# Reviewing a minibinder against N-alpha-acetyltransferase 40

This site on N-alpha-acetyltransferase 40, from the fungal family Strophariaceae, sets glutamate-rich loops and strands beside exposed aromatic rings. Carboxylates are costly to strip of water unless they find polar partners, while the rings offer surface for packing. A binder has to accommodate both.

Target sequence, possibly a single domain of the protein: MECLFICNAFRLHLLSLQLSSAVIIKHLRGPFPNTFPRESFAHVLRTFRLQVMHSNDLKEGQCNSIWSLFETNMRGMYEASSFGWDPQAKQKELFHSLSRFLLVTDTEKSELVAFTNFRFEVEGGEDLIYCYDLQVSPSTQGVGLGKNMMKELEKIAQSYNMEKIALTVFKANTKAAAFYKAFGFELDLTSPNFLEEEDELDPDEVETTDYEILSKGVPPKLAAAWAETS

Starting minibinder, 78 residues: GDEEVRRAFRRAKRKIRRRHPQLAKSMSSESLDPNSPNEEVRLYARARRLFREWLELRERGEGEEVARELLEVLERLR

In silico complex, binder last:
Amino acid sequence: MECLFICNAFRLHLLSLQLSSAVIIKHLRGPFPNTFPRESFAHVLRTFRLQVMHSNDLKEGQCNSIWSLFETNMRGMYEASSFGWDPQAKQKELFHSLSRFLLVTDTEKSELVAFTNFRFEVEGGEDLIYCYDLQVSPSTQGVGLGKNMMKELEKIAQSYNMEKIALTVFKANTKAAAFYKAFGFELDLTSPNFLEEEDELDPDEVETTDYEILSKGVPPKLAAAWAETS
Amino acid sequence: GDEEVRRAFRRAKRKIRRRHPQLAKSMSSESLDPNSPNEEVRLYARARRLFREWLELRERGEGEEVARELLEVLERLR
């Protein structure tokens, strides 16, 4: 039994290794005001490089940029949460050998402006991508980088026959929750606030939990192909 | 049947996540300590091991004894 479990963990590790280091160029047009309000309707083309990276291939400068962006966006929420702020533990999680990244660089500035951190995992007999973090620099929010990163995660999930993408979100992070729900994420069956008739719990206990787990199913590659041809 | 086992395991997972928020990232499977001083964490670690074992056995039509042991552990977690 332990041998079979080890083999499954090794299988996921092999899937992680098969994930190629791909470079994707995105040209995004946004309402970037350059001058007076009259010209606020001008659209400026910005070019972003999206790159898949294994955590072990990150250079020190990239690790520092990832950490700086995460801390800027999330420290306050972690401090206020039941998770607390433990930077050593979070860095160990982010830069774990099984961690994979989609990095977004502004090509003109050669600057990291967004990332997502994910892993291939088996949970409850399901093969899935768990999205540990999705962060967009405050200076570059509102131009669709989050949506583009999630679309790339969906492509990866489908290519590797993952059944779903799952993630954790703080209830207080209402902008992130709204983003994920607009992208089609729903409350996962394993979320602490998911209710079934057979649960023996105090509803007030559910309301005091400060986070939830969301997931979105990924159609199998074969089923998607059949739907397109029929 | 098999769906009873799956439902019971999901119920235990929801409870553990509510009572031990540090385990909300249980997808990071390295964080469960089978020798934790906390009984609920120990029981859940054992339940998760049994559930994984049961899933493997069920692919071959086996696992009735493991399912019985698993349900006993899950009942202690209710």

Every structure and binding outcome here is a computational prediction, and none comes from an assay. Each variant is built on, and compared with, the working design, meaning the best so far. All replacements are in the binder.

## p.Arg11Tyr

The p.Arg11Tyr variant is predicted to engage the target far less strongly than the starting design does. In the binder's first helix, Arg11 forms a salt bridge with target Glu198 and rests against Asp199. Tyrosine keeps the Asp199 contact and hydrogen-bonds to the target backbone at Glu200, but the salt bridge goes, as does binder Arg10's contact with target Leu189. A neutral ring is probably a poor substitute for a cation beside this acidic loop.

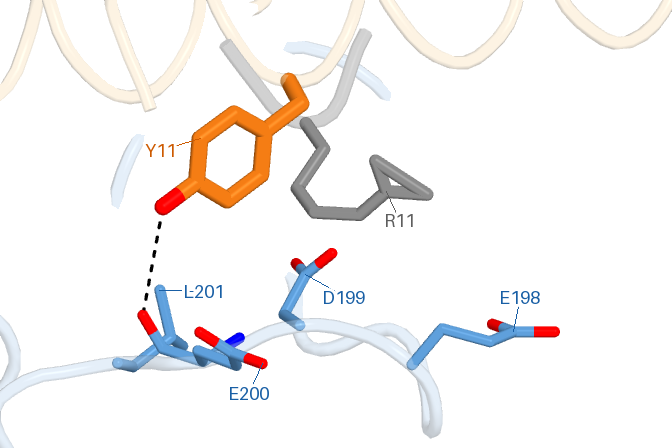
The p.Arg11Tyr replacement beside target residues Glu198 to Leu201, with the old side chain gray, the new one orange and the target's residues blue. Here and below, any dashes link polar atoms that lie close in one sampled model; a bond that most other predictions lack is treated as absent in the text.

## p.Arg11Lys, p.Arg18Val and p.Met27Lys

With these replacements, the binder appears in the model to bind far less tightly. Beforehand, Arg11 pairs with target Glu198, Arg18 in the same helix hydrogen-bonds to the backbone of target Pro192, and Met27 in the second helix lies across target Glu121, Glu123 and Tyr130. The variant has no reliable placement, so neither its contacts nor each replacement's share of the loss can be established.

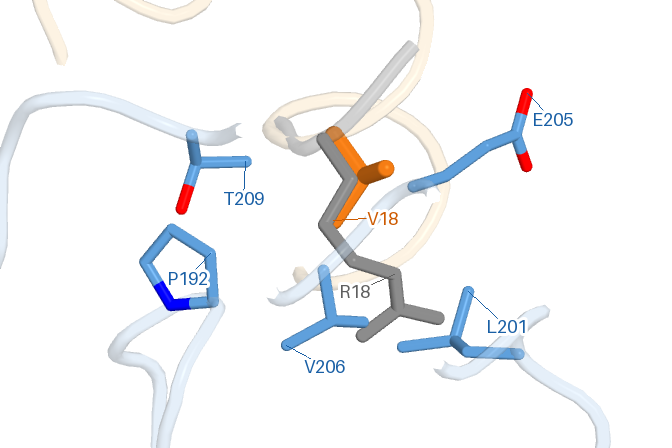
The p.Arg18Val replacement with target Pro192, Leu201, Glu205 and Val206.

## p.Phe51Gly

Next to the working design, p.Phe51Gly is predicted to bind far worse. Phe51, in the third helix, leans on target Gly124, and without it the model cannot settle on a bound arrangement. Glycine removes the ring and also favors helices poorly, so the cost may involve the binder's fold as well as that contact.

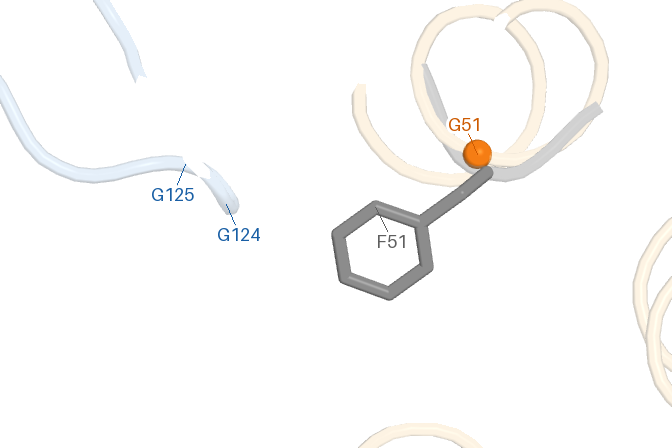
The p.Phe51Gly variant laid onto the earlier pose, near target Gly124 and Gly125.

## p.Arg18Lys, p.Glu30Leu and p.Glu56Gln

This variant is expected to engage the target far less strongly than the working design does. It alters Arg18 at target Pro192, a second-helix glutamate that only grazes target His96 and Leu98, and a third-helix glutamate that hydrogen-bonds to target Asn8. No dependable pose emerges. Keeping a positive charge at position 18 is not enough in this combination, though any of the replacements could be responsible.

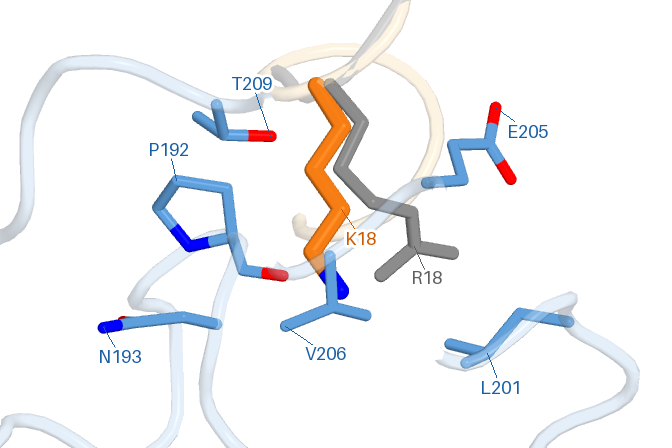
The p.Arg18Lys replacement laid onto the earlier pose, near target Pro192, Leu201 and Glu205.

## p.Met27Gln

With p.Met27Gln, the modelled binder appears to bind more tightly, and this becomes the working design. Methionine touches target Glu121, Glu123 and Tyr130, whereas glutamine keeps only Glu121. The contacts do not explain the gain, although a polar amide may sit more comfortably than a thioether among carboxylates.

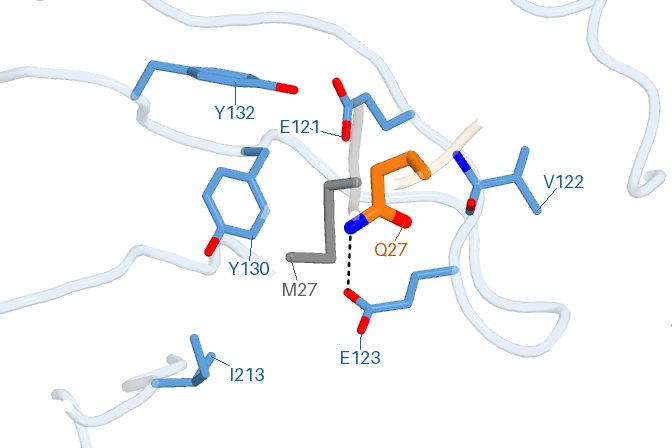
The p.Met27Gln replacement with target Glu121, Glu123, Tyr130 and Tyr132.

## p.Arg17Lys, p.Arg18Trp and p.Arg52Tyr

Against the new working design, this variant's predicted binding is far worse. Arg17, in the first helix, bridges to target Glu123 and hydrogen-bonds to both the side chain and backbone of Thr190. Lysine keeps the Thr190 side-chain bond but loses the backbone bond and the bridge. Trp18 trades the Pro192 hydrogen bond for bonds to target Glu205 and Thr208, while Tyr52, in the third helix, gains contacts with target Phe5, Val122 and Gly124. Binder Arg11 also loses its salt bridge. The new contacts apparently cannot make up for the disrupted arginine interactions.

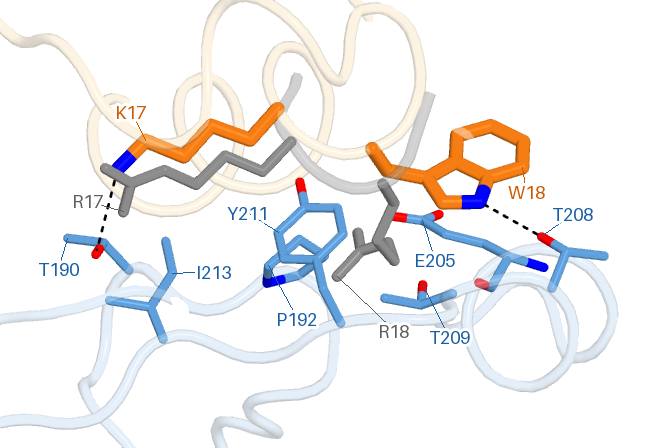
The p.Arg18Trp and p.Arg17Lys replacements with target Thr190, Pro192, Glu205 and Thr208.

## p.Arg11Asn, p.Ala24Arg and p.Lys25Arg

This variant is computed to engage the target far less strongly than the working design does. In the loop after the first helix, Ala24 fits against target Phe83 and Tyr211, while Lys25 pairs with target Glu93 and lies along Tyr130, Tyr132 and Thr168. Arginines could crowd these rings, and Asn11 cannot form a salt bridge with target Glu198. With no trustworthy pose, both explanations remain conjecture.

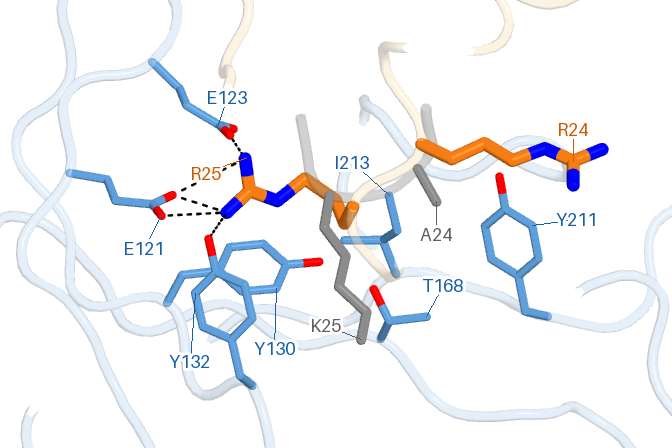
The p.Lys25Arg and p.Ala24Arg replacements with target Tyr130, Tyr132, Thr168 and Tyr211.

## p.Lys13Thr and p.Arg19His

With this pair of first-helix replacements, the binder appears to bind about as tightly in the prediction, and the working design stays. Thr13 still touches target Thr190 but gives up lysine's salt bridge to Glu123. His19 only brushes target Glu205, with which arginine was paired. These bridges seem dispensable here, though a new one from binder Arg11 to target Asp199 may compensate.

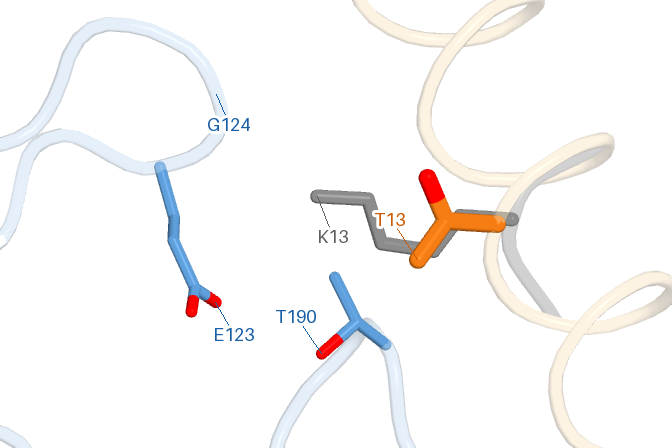
The p.Lys13Thr replacement with target Glu123, Gly124 and Thr190.

## p.Arg18Leu

Next to the working design, p.Arg18Leu is predicted to bind worse. Leucine keeps the packing against target Pro192 and Glu205 and adds Leu201 and Val206, but cannot hydrogen-bond to the Pro192 backbone. Binder Arg17 also loses its bridge to target Glu123, while Lys25 and Ser28 gain hydrogen bonds. Extra hydrophobic contact seems not to repay the loss of arginine's polar end.

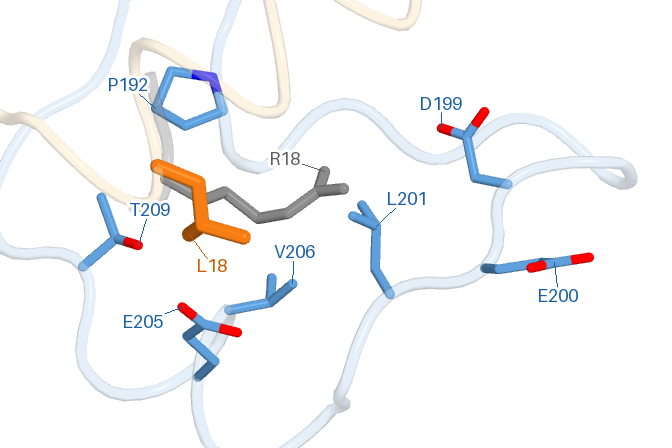
The p.Arg18Leu replacement with target Pro192, Leu201, Glu205 and Val206.

## p.Arg18Tyr, p.Arg19His and p.Pro21Tyr

In the model, this variant engages the target far less strongly than the working design does. It removes the arginines facing target Pro192 and Glu205, and puts a bulky ring where the loop residue Pro21 meets target Ser82. Its placement is too uncertain to read contacts from. His19 was tolerated alongside Thr13, so suspicion falls mainly on the tyrosines.

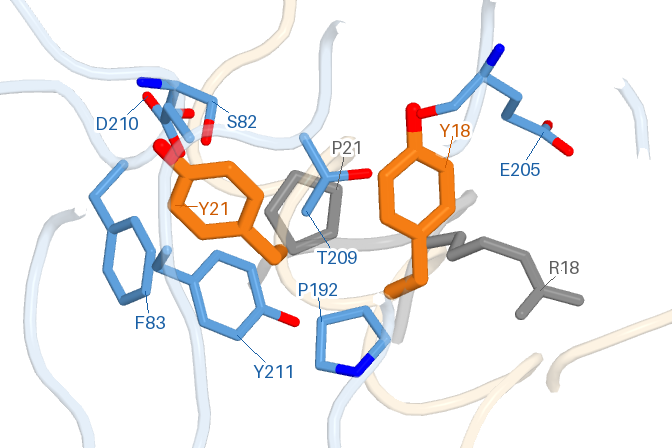
The p.Arg18Tyr and p.Pro21Tyr replacements laid onto the earlier pose, near target Ser82, Phe83, Pro192 and Glu205.

## p.Arg19Gln and p.Arg78His

With these replacements, the binder appears to bind far less tightly in the prediction. Arg19 pairs with target Glu205, and the C-terminal Arg78 hydrogen-bonds to the backbone of target Glu198. Neither new residue holds a lasting contact. The binder shifts, and its Arg11 and Arg17 lose their salt bridges. The earlier tolerance of His19 points tentatively to Arg78, which is not tested alone.

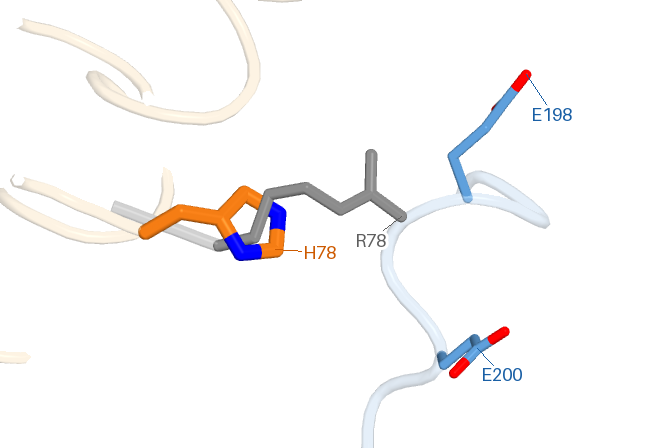
The p.Arg78His replacement with target Glu198 and Glu200.

## p.Arg10Met, p.Arg17Lys and p.Glu59Lys

Compared with the working design, this variant is expected to bind far worse. Met10, in the first helix, keeps target Leu189 but exchanges Thr190 for Gly124. Lys17 still touches Thr190, yet lacks arginine's hydrogen bonds to it and the bridge to target Glu123. Position 59, in the third helix, makes no persistent contact either way, and binder Lys25 loses its pairing with target Glu93. Lysine again fails to reproduce Arg17's network, plausibly because its single amino group cannot span the same partners.

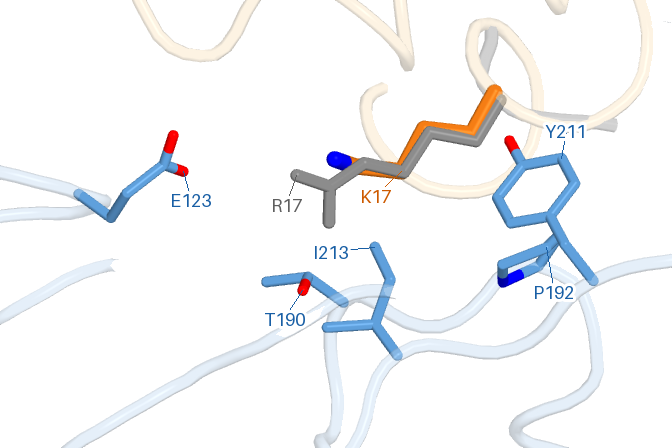
The p.Arg17Lys replacement with target Glu123, Thr190, Pro192 and Ile213.

## p.Lys13Gln and p.Ser26Pro

This variant is predicted to engage the target more strongly than the working design does, and both replacements carry forward. Like threonine before it, Gln13 keeps target Thr190 and drops the Glu123 bridge. Ser26 has no regular partner, whereas Pro26 nestles against target Glu121, Glu123 and Tyr130, with a backbone hydrogen bond to Tyr132. Binder Gln27 leaves Glu121, and Arg11 gains a bridge to target Asp199. Proline suits the start of the second helix and may stiffen it, but its contribution is not isolated.

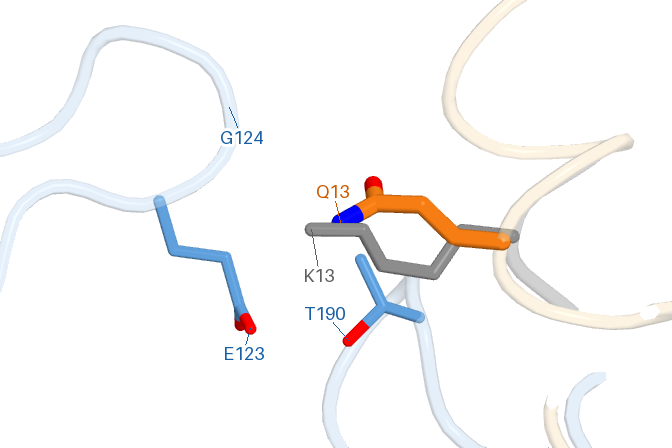
The p.Lys13Gln replacement with target Glu123, Gly124 and Thr190.

## p.Arg17Ser, p.Ser28Arg and p.Glu56Trp

With these replacements, the modelled binder appears to bind far less tightly. Ser17 retains target Pro192 and the backbone bond to Tyr211, but loses Glu123, Thr190 and Ile213. Arg28, like the serine it replaces, finds no stable partner. Trp56 picks up target Leu4, and binder Gln13 moves from target Thr190 to Glu123. The loss of Arg17's reach is the likeliest cause, consistent with both Lys17 variants.

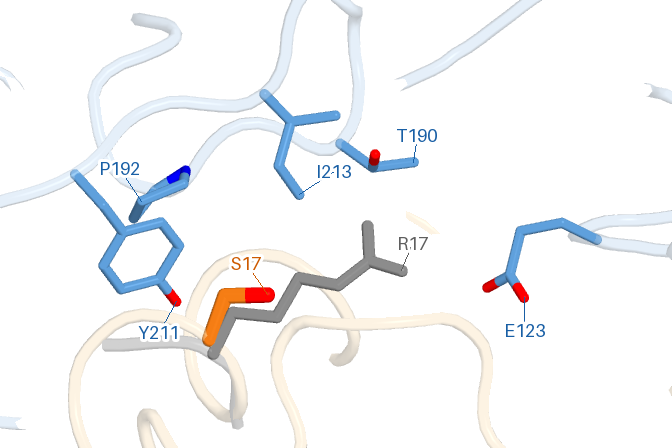
The p.Arg17Ser replacement with target Glu123, Thr190, Pro192 and Tyr211.

## p.His20Phe, p.Ser29Ile and p.Gly63Ala

Next to the working design, this variant is predicted to bind better, and all three replacements are kept. None of the old residues holds a consistent target contact. Nor do Phe20 in the loop or Ala63 in the fourth helix, and Ile29 in the second helix only skims target Glu123. Elsewhere, binder Arg14 gains a hydrogen bond to the backbone of target Phe194, while the Arg17–Tyr211 backbone bond and Arg19–Glu205 bridge lapse. The benefit may be indirect, through a steadier binder fold.

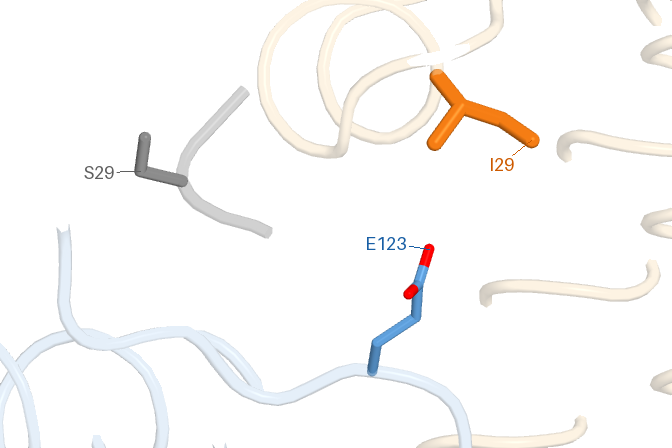
The p.Ser29Ile replacement near target Glu123, with the old binder laid onto the new pose.

## What the predictions favor at this site

The best design carries p.Lys13Gln, p.His20Phe, p.Ser26Pro, p.Met27Gln, p.Ser29Ile and p.Gly63Ala. It has a confidently modelled interface and is predicted to bind far better than the starting design.

Its sequence: GDEEVRRAFRRAQRKIRRRFPQLAKPQSIESLDPNSPNEEVRLYARARRLFREWLELRERGEAEEVARELLEVLERLR

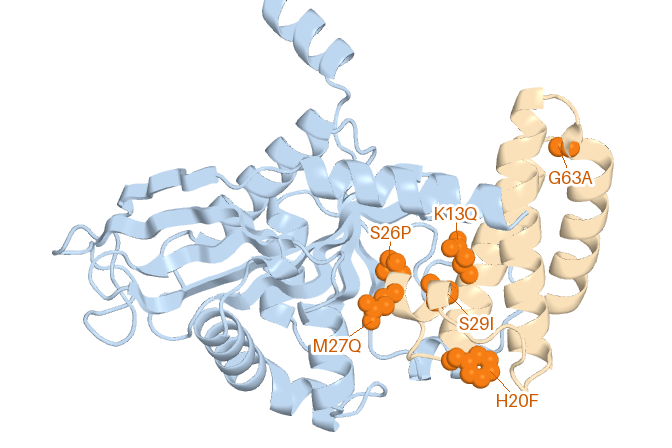
The final complex, with the target pale blue, the binder pale orange and side chains that differ from the start shown as orange spheres.

The predictions favor arginines along the binder's first helix, where their charged ends can meet both carboxylates and backbone carbonyls. Arg17 links target Glu123 to Thr190, Arg18 links Pro192 to Glu205, and Arg11 lies against Glu198 and Asp199. Arg14, never replaced, pairs with target Glu196 and Asp199, and Arg78 pairs with Glu200. Single replacements support Arg11 and Arg18 directly, while the case for Arg17 and Arg78 rests on combinations.

Near the target's aromatic rings, the favored binder keeps compact Pro21 and Ala24, Lys25 paired with target Glu93, and Pro26 against Tyr130. Polar Gln27 ends up hydrogen-bonded to target Arg119 and Tyr132. Position 13 accepts neutral polar side chains, and position 19 can do without its salt bridge.

The predictions argue against reducing Phe51 to glycine and, less conclusively, against enlarging the loop residues or treating lysine as equivalent to arginine. They also disfavor trading the central arginines for hydrophobic or aromatic side chains, even when the trade adds contacts.